# Shaping a nanobody interface against a plasmid stabilization protein

A phenylalanine on a helix, close to an accessible strand edge, is the landmark of this site on a plasmid stabilization system protein from Pseudonocardiaceae. All structures and effects described here come from computation, not from experiment.

Target sequence (possibly one domain of the protein): MGYTLDVDPDARAQIRALPPEGAIALVEAFEVLSLVPERGEPANARNPTGGLYHLPFGDGRGLITYLLLTTQGRVDVLVVTRVSFEQHPVA

Starting nanobody: QVQLVESGGGLVQAGGSLRLSCAASGSISSDIIMGWYRQAPGKQRELVAAIESSGRAMYADSVKGRFTISRDNAKNTVYLQMNSLKPGDTAVYYCNLLDFRGRRARFYWGQGTQVTVSS

In silico complex, binder last:
């Protein structure tokens, strides 16, 4: 059985703002969250049962922050962030 | 509920063409991404091409210039035109739909269709 994924309104807006390669990478990331959300990294390693997790996606170009609600069988996707490349505009 | 119906796979010689179709039925929102993924034996599933409701498309580097994804909005159908096929394109091709209308994200996978490219 899988987890239900709820997507916060702010996260929905962030997903819509992703470039196409980022939005497409979410497909596989959402599959991971729906089946094995514990594969993500706890946001606080000192409190790994606190429920807040990160999952890198798109070869590290993006990051999902989510709340794992194990007893409710739900994942709340809270933030979707595009990780910037280090390169800067030449001009 | 959304149902995905795939068609168009088969056996083709290198240099040939195939057109895959994936028709989506059911309650489909304006916030969807549809696409094609493939998995060859012993390899991980990889993206081939995807298209948003807006028509914005993305391709894996390995298929750019050879494959074209397109969408028929009236039929909620996406197509993958595969030209200049190579033996390395041999895989099971899967249709996918991600829908995040409202609060709940929903995603669906097709059953897959085999594409085999012979030398």
């Amino acid at each position: 059985m899988g987890y239900t994924l709820d997507v916060d309104p702010d996260a929905r807006a962030q997903i819509r703002a992703l470039p196409p390669e980022g939005a497409i990478a979410l497909v596989e990331a959402f599959e991971v969250l729906s089946l094995v959300p514990e594969r993500g990294e706890p946001a606080n390693a000192r409190n790994p049962t606190g429920g807040l997790y990160h999952l890198p996606f798109g070869d590290g170009r993006g990051l999902i922050t989510y709340l794992l609600l194990t007893t409710q069988g739900r994942v709340d996707v809270l933030v979707v962030t595009r990780v910037s490349f280090e390169q800067h505009p030449v001009a | 509920q959304v149902q995905l119906v795939e068609s168009g796979g088969g056996l083709v010689q290198a240099g040939g063409s195939l057109r895959l179709s994936c028709a989506a039925s059911g309650s489909i929102s304006s916030d969807i991404i549809m696409g094609w993924y493939r998995q060859a034996p012993g390899k991980q599933r990889e993206l081939v091409a995807a298209i948003e409701s807006s028509g914005r498309a993305m391709y894996a580097d390995s298929v750019k210039g050879r494959f074209t994804i397109s969408r028929d909005n009236a039929k909620n159908t996406v197509y993958l035109q595969m030209n200049s096929l190579k033996p390395g394109d041999t895989a099971v091709y899967y249709c996918n739909l991600l829908d995040f209308r409202g609060r709940r994200a929903r995603f669906y996978w097709g059953q897959g269709t085999q594409v085999t490219v012979s030398s």

Numbering is sequential along each chain and follows no antibody scheme. Initially, the nanobody's CDR3 covers that landmark, target Phe30, and pairs with the target strand at Leu5 and Val7. CDR1 and CDR2 meet the target between Arg16 and Ile24. Every mutation is in the nanobody and is made on the baseline, meaning the best design so far.

## The helix face and the strand edge

The first design makes Leu98→Tyr, replacing a CDR3 leucine that rests against target Val27 and Phe30. With this mutation, the modelled complex seems more loosely bound. No reliable pose emerges, but a polar hydroxyl may be hard to accommodate on this hydrophobic patch.

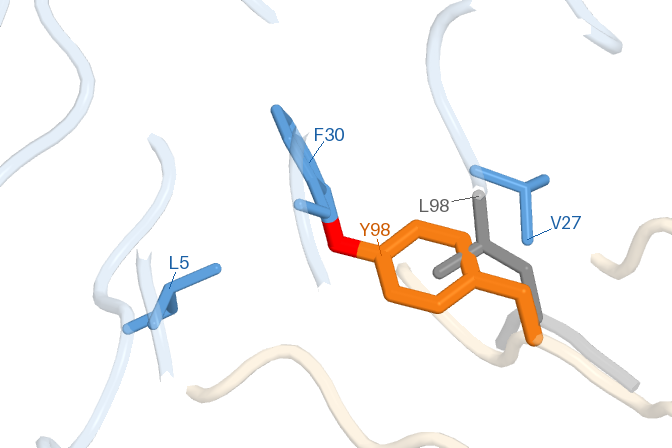
Leu98→Tyr beside target Leu5, Val27 and Phe30, with the old side chain gray, the new one orange and target residues blue. The close-ups each come from a single predicted structure, whose polar contacts are dashed; the text counts only contacts that most of the models share.

Next come Asp31→Asn, Arg103→Ser and Ala105→Val. Asp31 in CDR1 forms a salt bridge with target Arg16, while the backbones of Arg103 and Ala105 pair with target Val7 and Leu5. In silico, these mutations should lower affinity. The new geometry is uncertain, so lost charge and crowding at the strand are both possible causes.

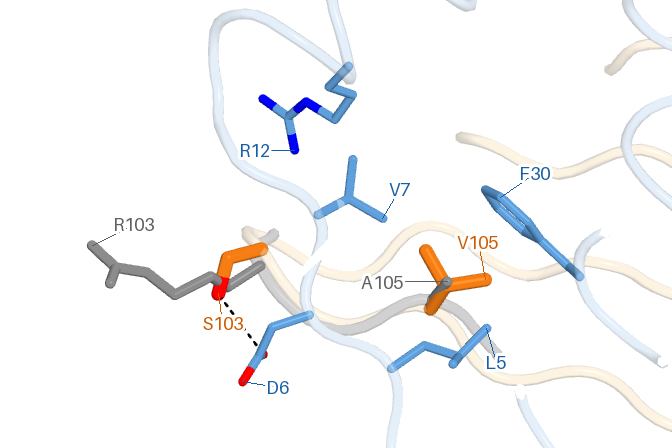
Ala105→Val and Arg103→Ser near target Leu5, Val7 and Phe30.

Another design combines Arg56→Gln, Leu98→Val and Ala105→Ile. Arg56 in CDR2 touches target Pro20 and hydrogen-bonds to the target's Leu18 backbone; the other two both touch target Phe30. Our model estimates that the set diminishes binding. It offers no dependable pose, though reshaping both neighbours of the ring could spoil their fit.

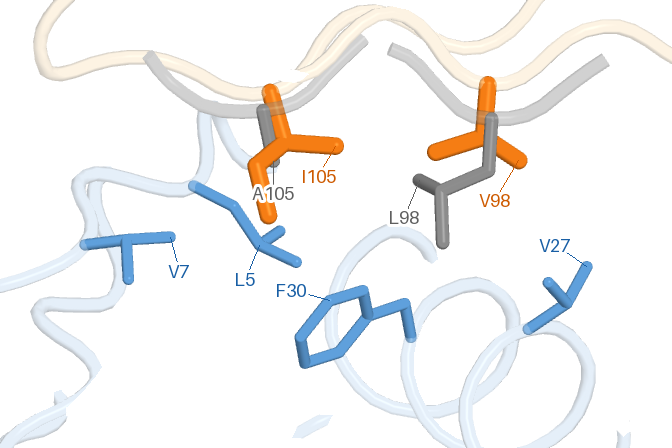
Ala105→Ile and Leu98→Val around target Leu5, Val27 and Phe30.

Asp31→Lys and Arg104→Lys alter the salt-bridge partners of target Arg16 and Asp6, respectively. Should they be adopted, the target is expected to be held more weakly. The contacts are unresolved. A lysine facing an arginine suggests repulsion, but its effect cannot be separated from the CDR3 change.

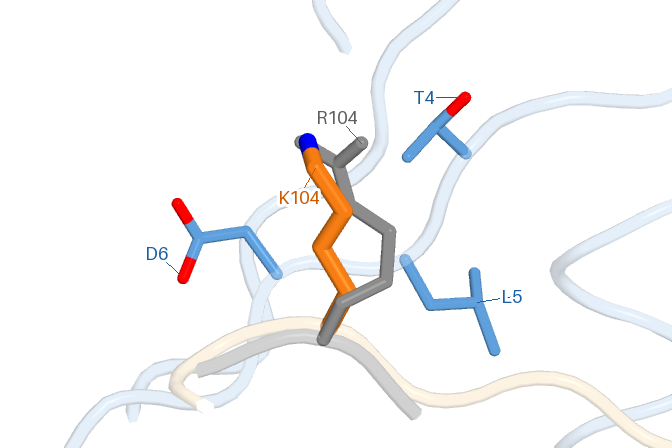
Arg104→Lys beside target Thr4, Leu5 and Asp6.

Asp31→Trp, Leu98→Phe and Gly102→Asp change the partner of target Arg16, the leucine on the helix, and a glycine whose backbone hydrogen-bonds to target Arg12. With all three, the predicted complex seems about as tightly bound, and the baseline stays.

Trp31 lies against target Arg16 without a salt bridge, Phe98 keeps the leucine's partners, and Asp102 only grazes target Arg12. Target Val27 also trades the nanobody's Tyr37 for its Phe107. Aromatic packing may offset the lost polar interactions.

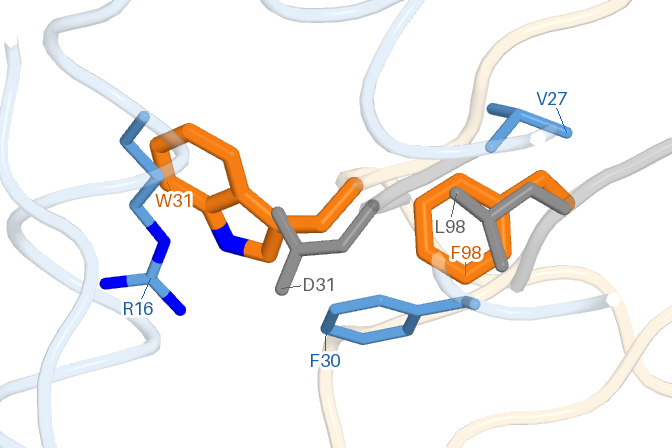
Leu98→Phe and Asp31→Trp with target Arg16, Val27 and Phe30.

## Along the helix and its flanks

Ala57→Pro, Met58→Glu and Arg106→Glu come together. Of the old residues, only Met58 has steady contacts, with target Glu21 and Ile24. In silico, the combination should not appreciably alter affinity, and it is not kept. Its pose is doubtful, which makes this weak evidence of tolerance.

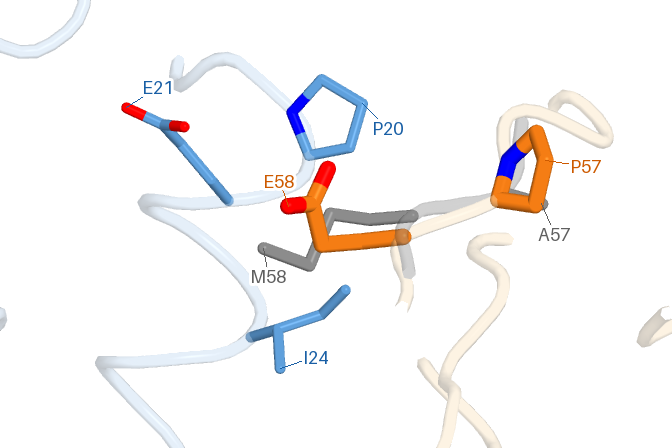
Met58→Glu and Ala57→Pro near target Pro20, Glu21 and Ile24.

Phe107→Tyr adds a hydroxyl to a CDR3 ring that leans on target Glu31. Our model estimates that this weakens binding. The tyrosine cannot be placed with confidence, but its hydroxyl might lose contact with water without finding a replacement partner.

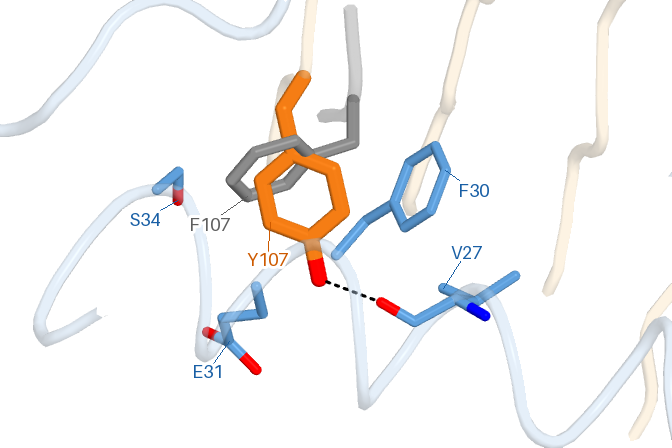
Phe107→Tyr among target Val27, Phe30, Glu31 and Ser34.

The next design joins Ala50→Tyr and Ala57→Asp with Leu98→Tyr. Ala50 touches target Ile24, Ala57 has no steady partner, and Leu98 meets target Val27 and Phe30. Should these be adopted, the predicted hold on the target will be weaker. No trustworthy structure results, although Tyr98 is already unfavorable alone and could account for the loss.

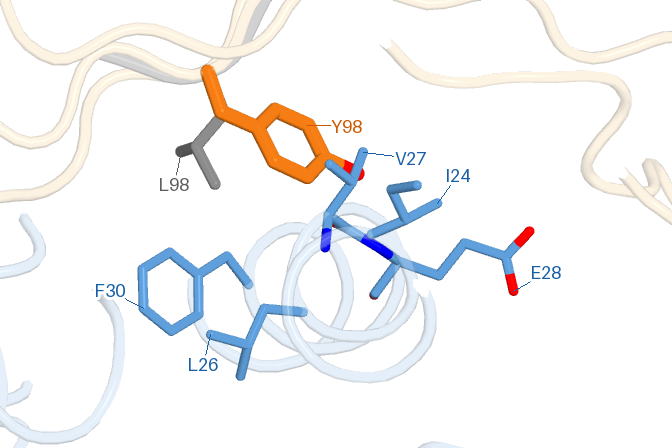
Leu98→Tyr, laid onto the baseline pose, near target Ile24, Val27 and Phe30.

Arg104→Thr shortens a residue that touches target Thr4 and forms a salt bridge with target Asp6. With threonine, the modelled complex seems about as tightly bound, so arginine stays. Thr104 hydrogen-bonds to the same aspartate, suggesting that a neutral polar partner can stand in for the charge.

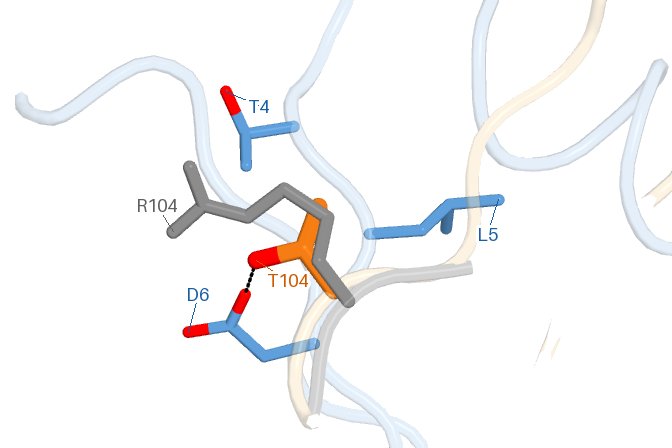
Arg104→Thr against target Thr4, Leu5 and Asp6.

Asp31→Ser removes the charge facing target Arg16, while Ala50→Lys lengthens the residue on target Ile24. In silico, the pair should reduce affinity. The arrangement is unclear; either losing the salt bridge or putting a charge against isoleucine could be responsible.

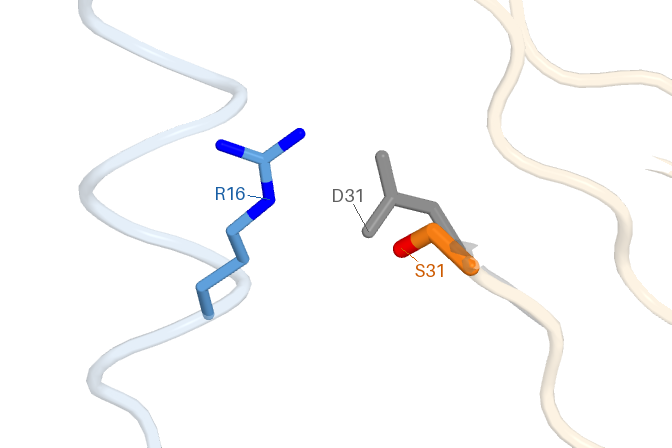
Asp31→Ser, laid onto the baseline pose, beside target Arg16.

## The target arginines and neighbouring surfaces

Asp31→Gln, Ile33→Leu and Ala57→Pro change the partner of target Arg16, a CDR1 residue on target Ala23 and Ile24, and a CDR2 residue without steady contacts. Our model estimates that they boost binding, and this design becomes the baseline.

Gln31 hydrogen-bonds to target Arg12, Leu33 keeps target Ile24, and Pro57 makes no lasting contact. In CDR3, Gly102 loses its bond to target Arg12, but Phe100 gains packing against target Arg12 and Phe30, and Arg103 gains a salt bridge with target Asp8. The benefit may come from this resettling, with no single mutation to credit.

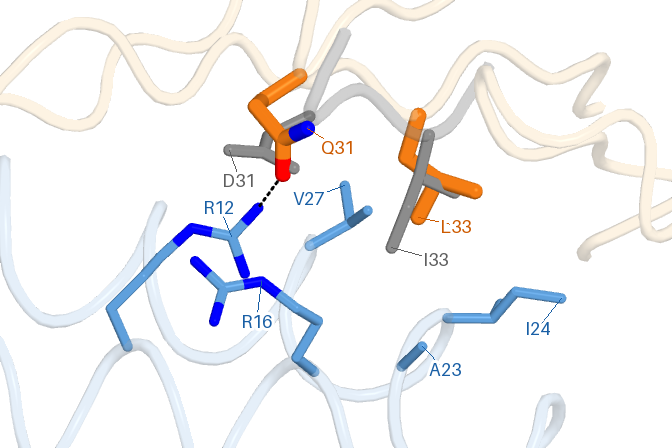
Ile33→Leu and Asp31→Gln with target Arg12, Arg16, Ala23 and Ile24.

On this baseline come Phe100→Met, Arg103→Ala and Phe107→Asp. Phe100 touches target Arg12, Ile15 and Phe30, Arg103 pairs with target Asp6 and Asp8, and Phe107 covers target Phe30, Glu31 and Ser34. Should all three be adopted, the target is predicted to be held far more weakly. No convincing pose remains, plausibly because aromatic packing and salt bridges go together while an acid arrives near target Glu31.

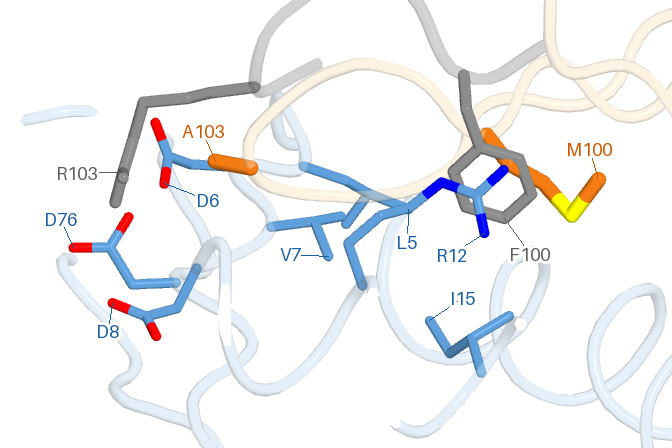
Arg103→Ala and Phe100→Met, laid onto the baseline pose, near target Asp6, Asp8, Arg12 and Ile15.

In CDR2, Glu52→Phe replaces a residue that just brushes target Ala23, and Met58→Asp replaces one lying across target Pro20, Glu21 and Ile24. With both, the computed complex seems much more loosely bound. The pose is unreliable, and the contacts do not explain the loss.

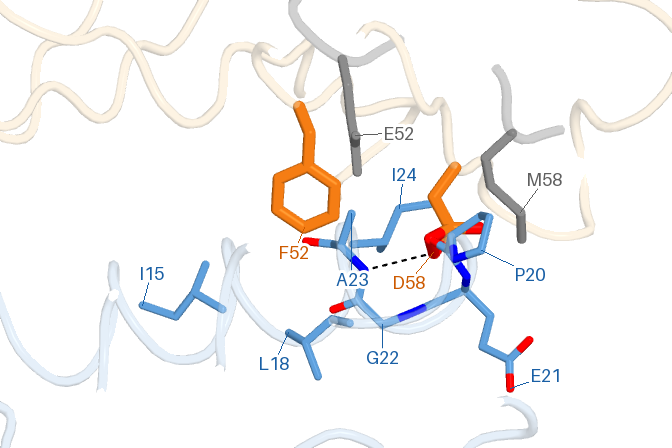
Met58→Asp and Glu52→Phe near target Pro20, Glu21, Ala23 and Ile24.

Arg56→Lys, Asn96→Val and Phe107→Arg follow. Arg56 rests on target Pro20, Asn96 skims target Val27, and Phe107 lies along the helix around target Phe30. In silico, these should sharply lower affinity. New contacts cannot be assigned, but the result fits a preference for phenylalanine at nanobody position 107.

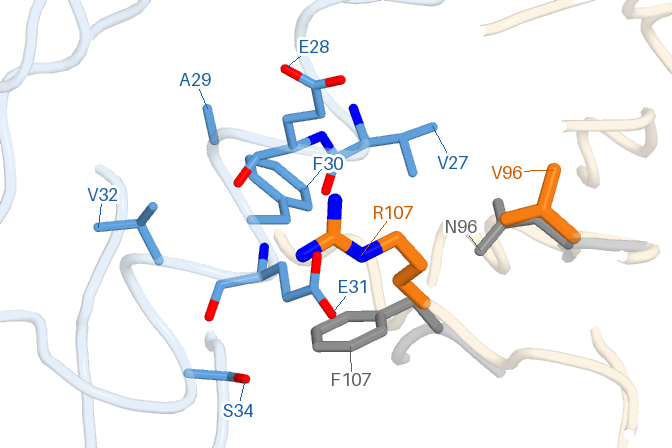
Phe107→Arg and Asn96→Val, laid onto the baseline pose, near target Val27, Phe30, Glu31 and Ser34.

Another design combines Gln31→Asp, Glu52→Phe and Ser54→Asp. Gln31 bonds to target Arg12, Glu52 hardly reaches target Ala23, and Ser54 has no steady partner. Our model estimates that the trio strengthens binding, so all three carry forward.

The restored Asp31 forms salt bridges with target Arg12 and Arg16, and Phe52 settles against target Pro20 and Ala23. Asp54 makes no steady contact. Charge pairing and nonpolar packing probably help, though their shares are unknown.

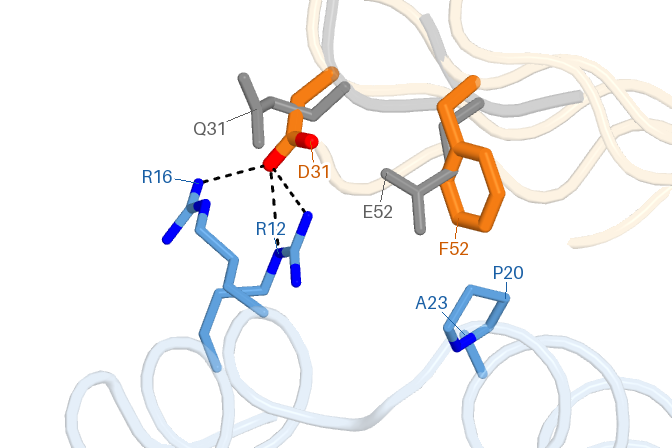
Gln31→Asp and Glu52→Phe with target Arg12, Arg16, Pro20 and Ala23.

## Around the helix's amino end

Leu33→Tyr enlarges the residue on target Ile24, and Arg104→Trp replaces the partner of target Thr4 and Asp6. Should both be adopted, the expected hold will be far weaker. Without a credible pose, crowding by the rings is only a guess, as is a cost from leaving the aspartate unpaired.

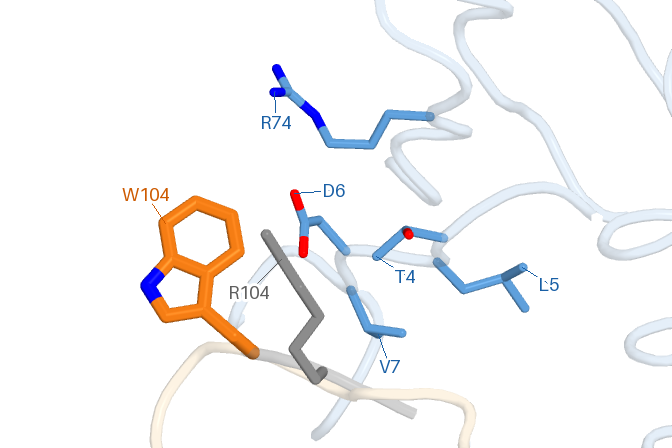
Arg104→Trp near target Thr4, Asp6 and Arg74.

Met58→Asp now comes alone, again replacing the methionine on target Pro20, Glu21 and Ile24. With it, the modelled complex seems more tightly bound, and it joins the baseline.

Asp58 keeps those neighbours, adds target Ala23 and hydrogen-bonds to the target's Ile24 backbone. This likely suits aspartate because a helix's first turn exposes backbone NH groups. Leu33 shifts from target Ile24 to Val27, framework Leu47 also reaches that valine, and Ala50 gains target Ala23, while Trp109 loses a hydrogen bond to target Glu31. Phe52 and Asp58 fare very poorly together on the earlier baseline, so nanobody positions 31 and 54 apparently matter as context.

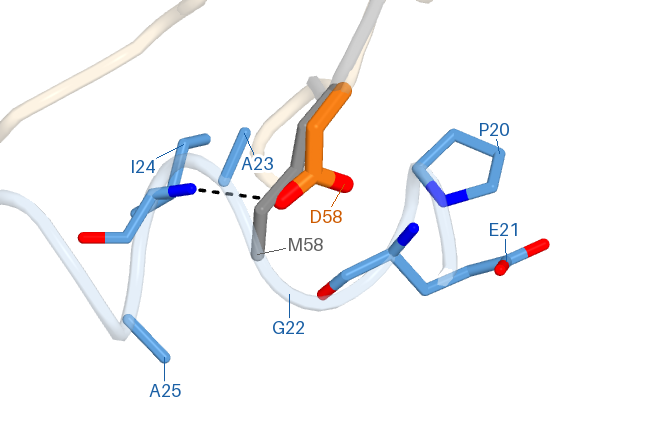
Met58→Asp, with the old binder laid onto the new pose, beside target Pro20 through Ala25.

In CDR1, Ile32→Asn changes a residue with no steady target contact, and Leu33→Ile changes one now touching target Leu26 and Val27. In silico, the pair should greatly raise affinity, and both are kept.

Asn32 has no steady contact either, and Ile33 touches only target Val27. Elsewhere, Asp31 gains packing against target Arg16, and Phe107 against target Val27. These modest differences do not explain so large a gain; a change in how CDR1 sits is one possibility.

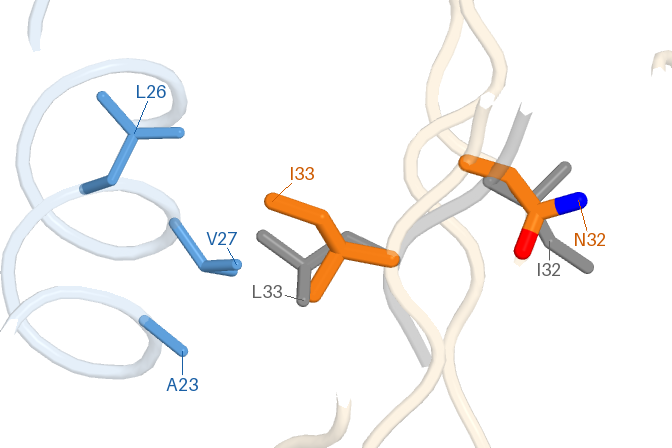
Leu33→Ile and Ile32→Asn near target Ala23, Leu26 and Val27.

## The whole interface

That design is the best overall, with a confidently modelled interface and far better predicted binding than the start. It carries Ile32→Asn, Glu52→Phe, Ser54→Asp, Ala57→Pro and Met58→Asp, with Asp31 and Ile33 restored.

Final nanobody: QVQLVESGGGLVQAGGSLRLSCAASGSISSDNIMGWYRQAPGKQRELVAAIFSDGRPDYADSVKGRFTISRDNAKNTVYLQMNSLKPGDTAVYYCNLLDFRGRRARFYWGQGTQVTVSS

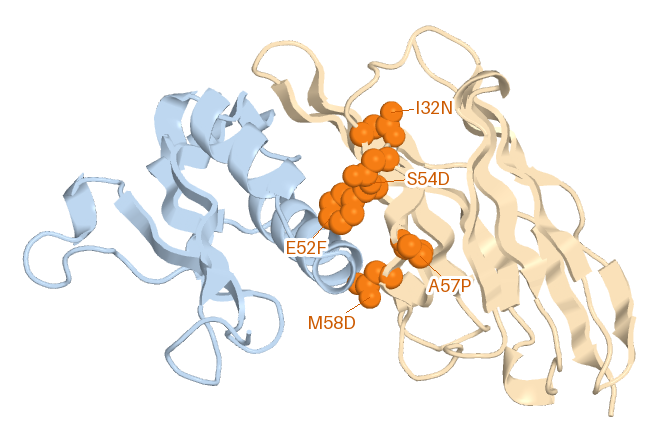
The whole final complex, with the target pale blue, the nanobody pale orange and side chains that differ from the start as orange spheres.

The predictions favor a hydrophobic cover for target Phe30, supplied by the nanobody's Leu98, Phe100, Ala105 and Phe107. Beside it, the backbones of Arg103 and Ala105 pair with the target strand, while Arg103 and Arg104 meet target Asp8 and Asp6. Threonine appears to serve about as well at 104.

In CDR1, they favor Asp31 facing target Arg12 and Arg16, and an aliphatic Ile33 on target Val27, accompanied by Asn32. In CDR2, they favor a small Ala50, an aromatic Phe52 over target Pro20 and Ala23, and hydrogen bonds from Arg56 and Asp58 to the target backbone.

They disfavor tyrosine at nanobody position 98 or 107. Less certainly, since these changes come only in combinations, they argue against large residues at 33 or 50, branching at 105, a positive charge at 31 and either charge at 107. The Phe52 and Asp58 pair is favored only with Asp31 and Asp54 present, so those residues are best carried together.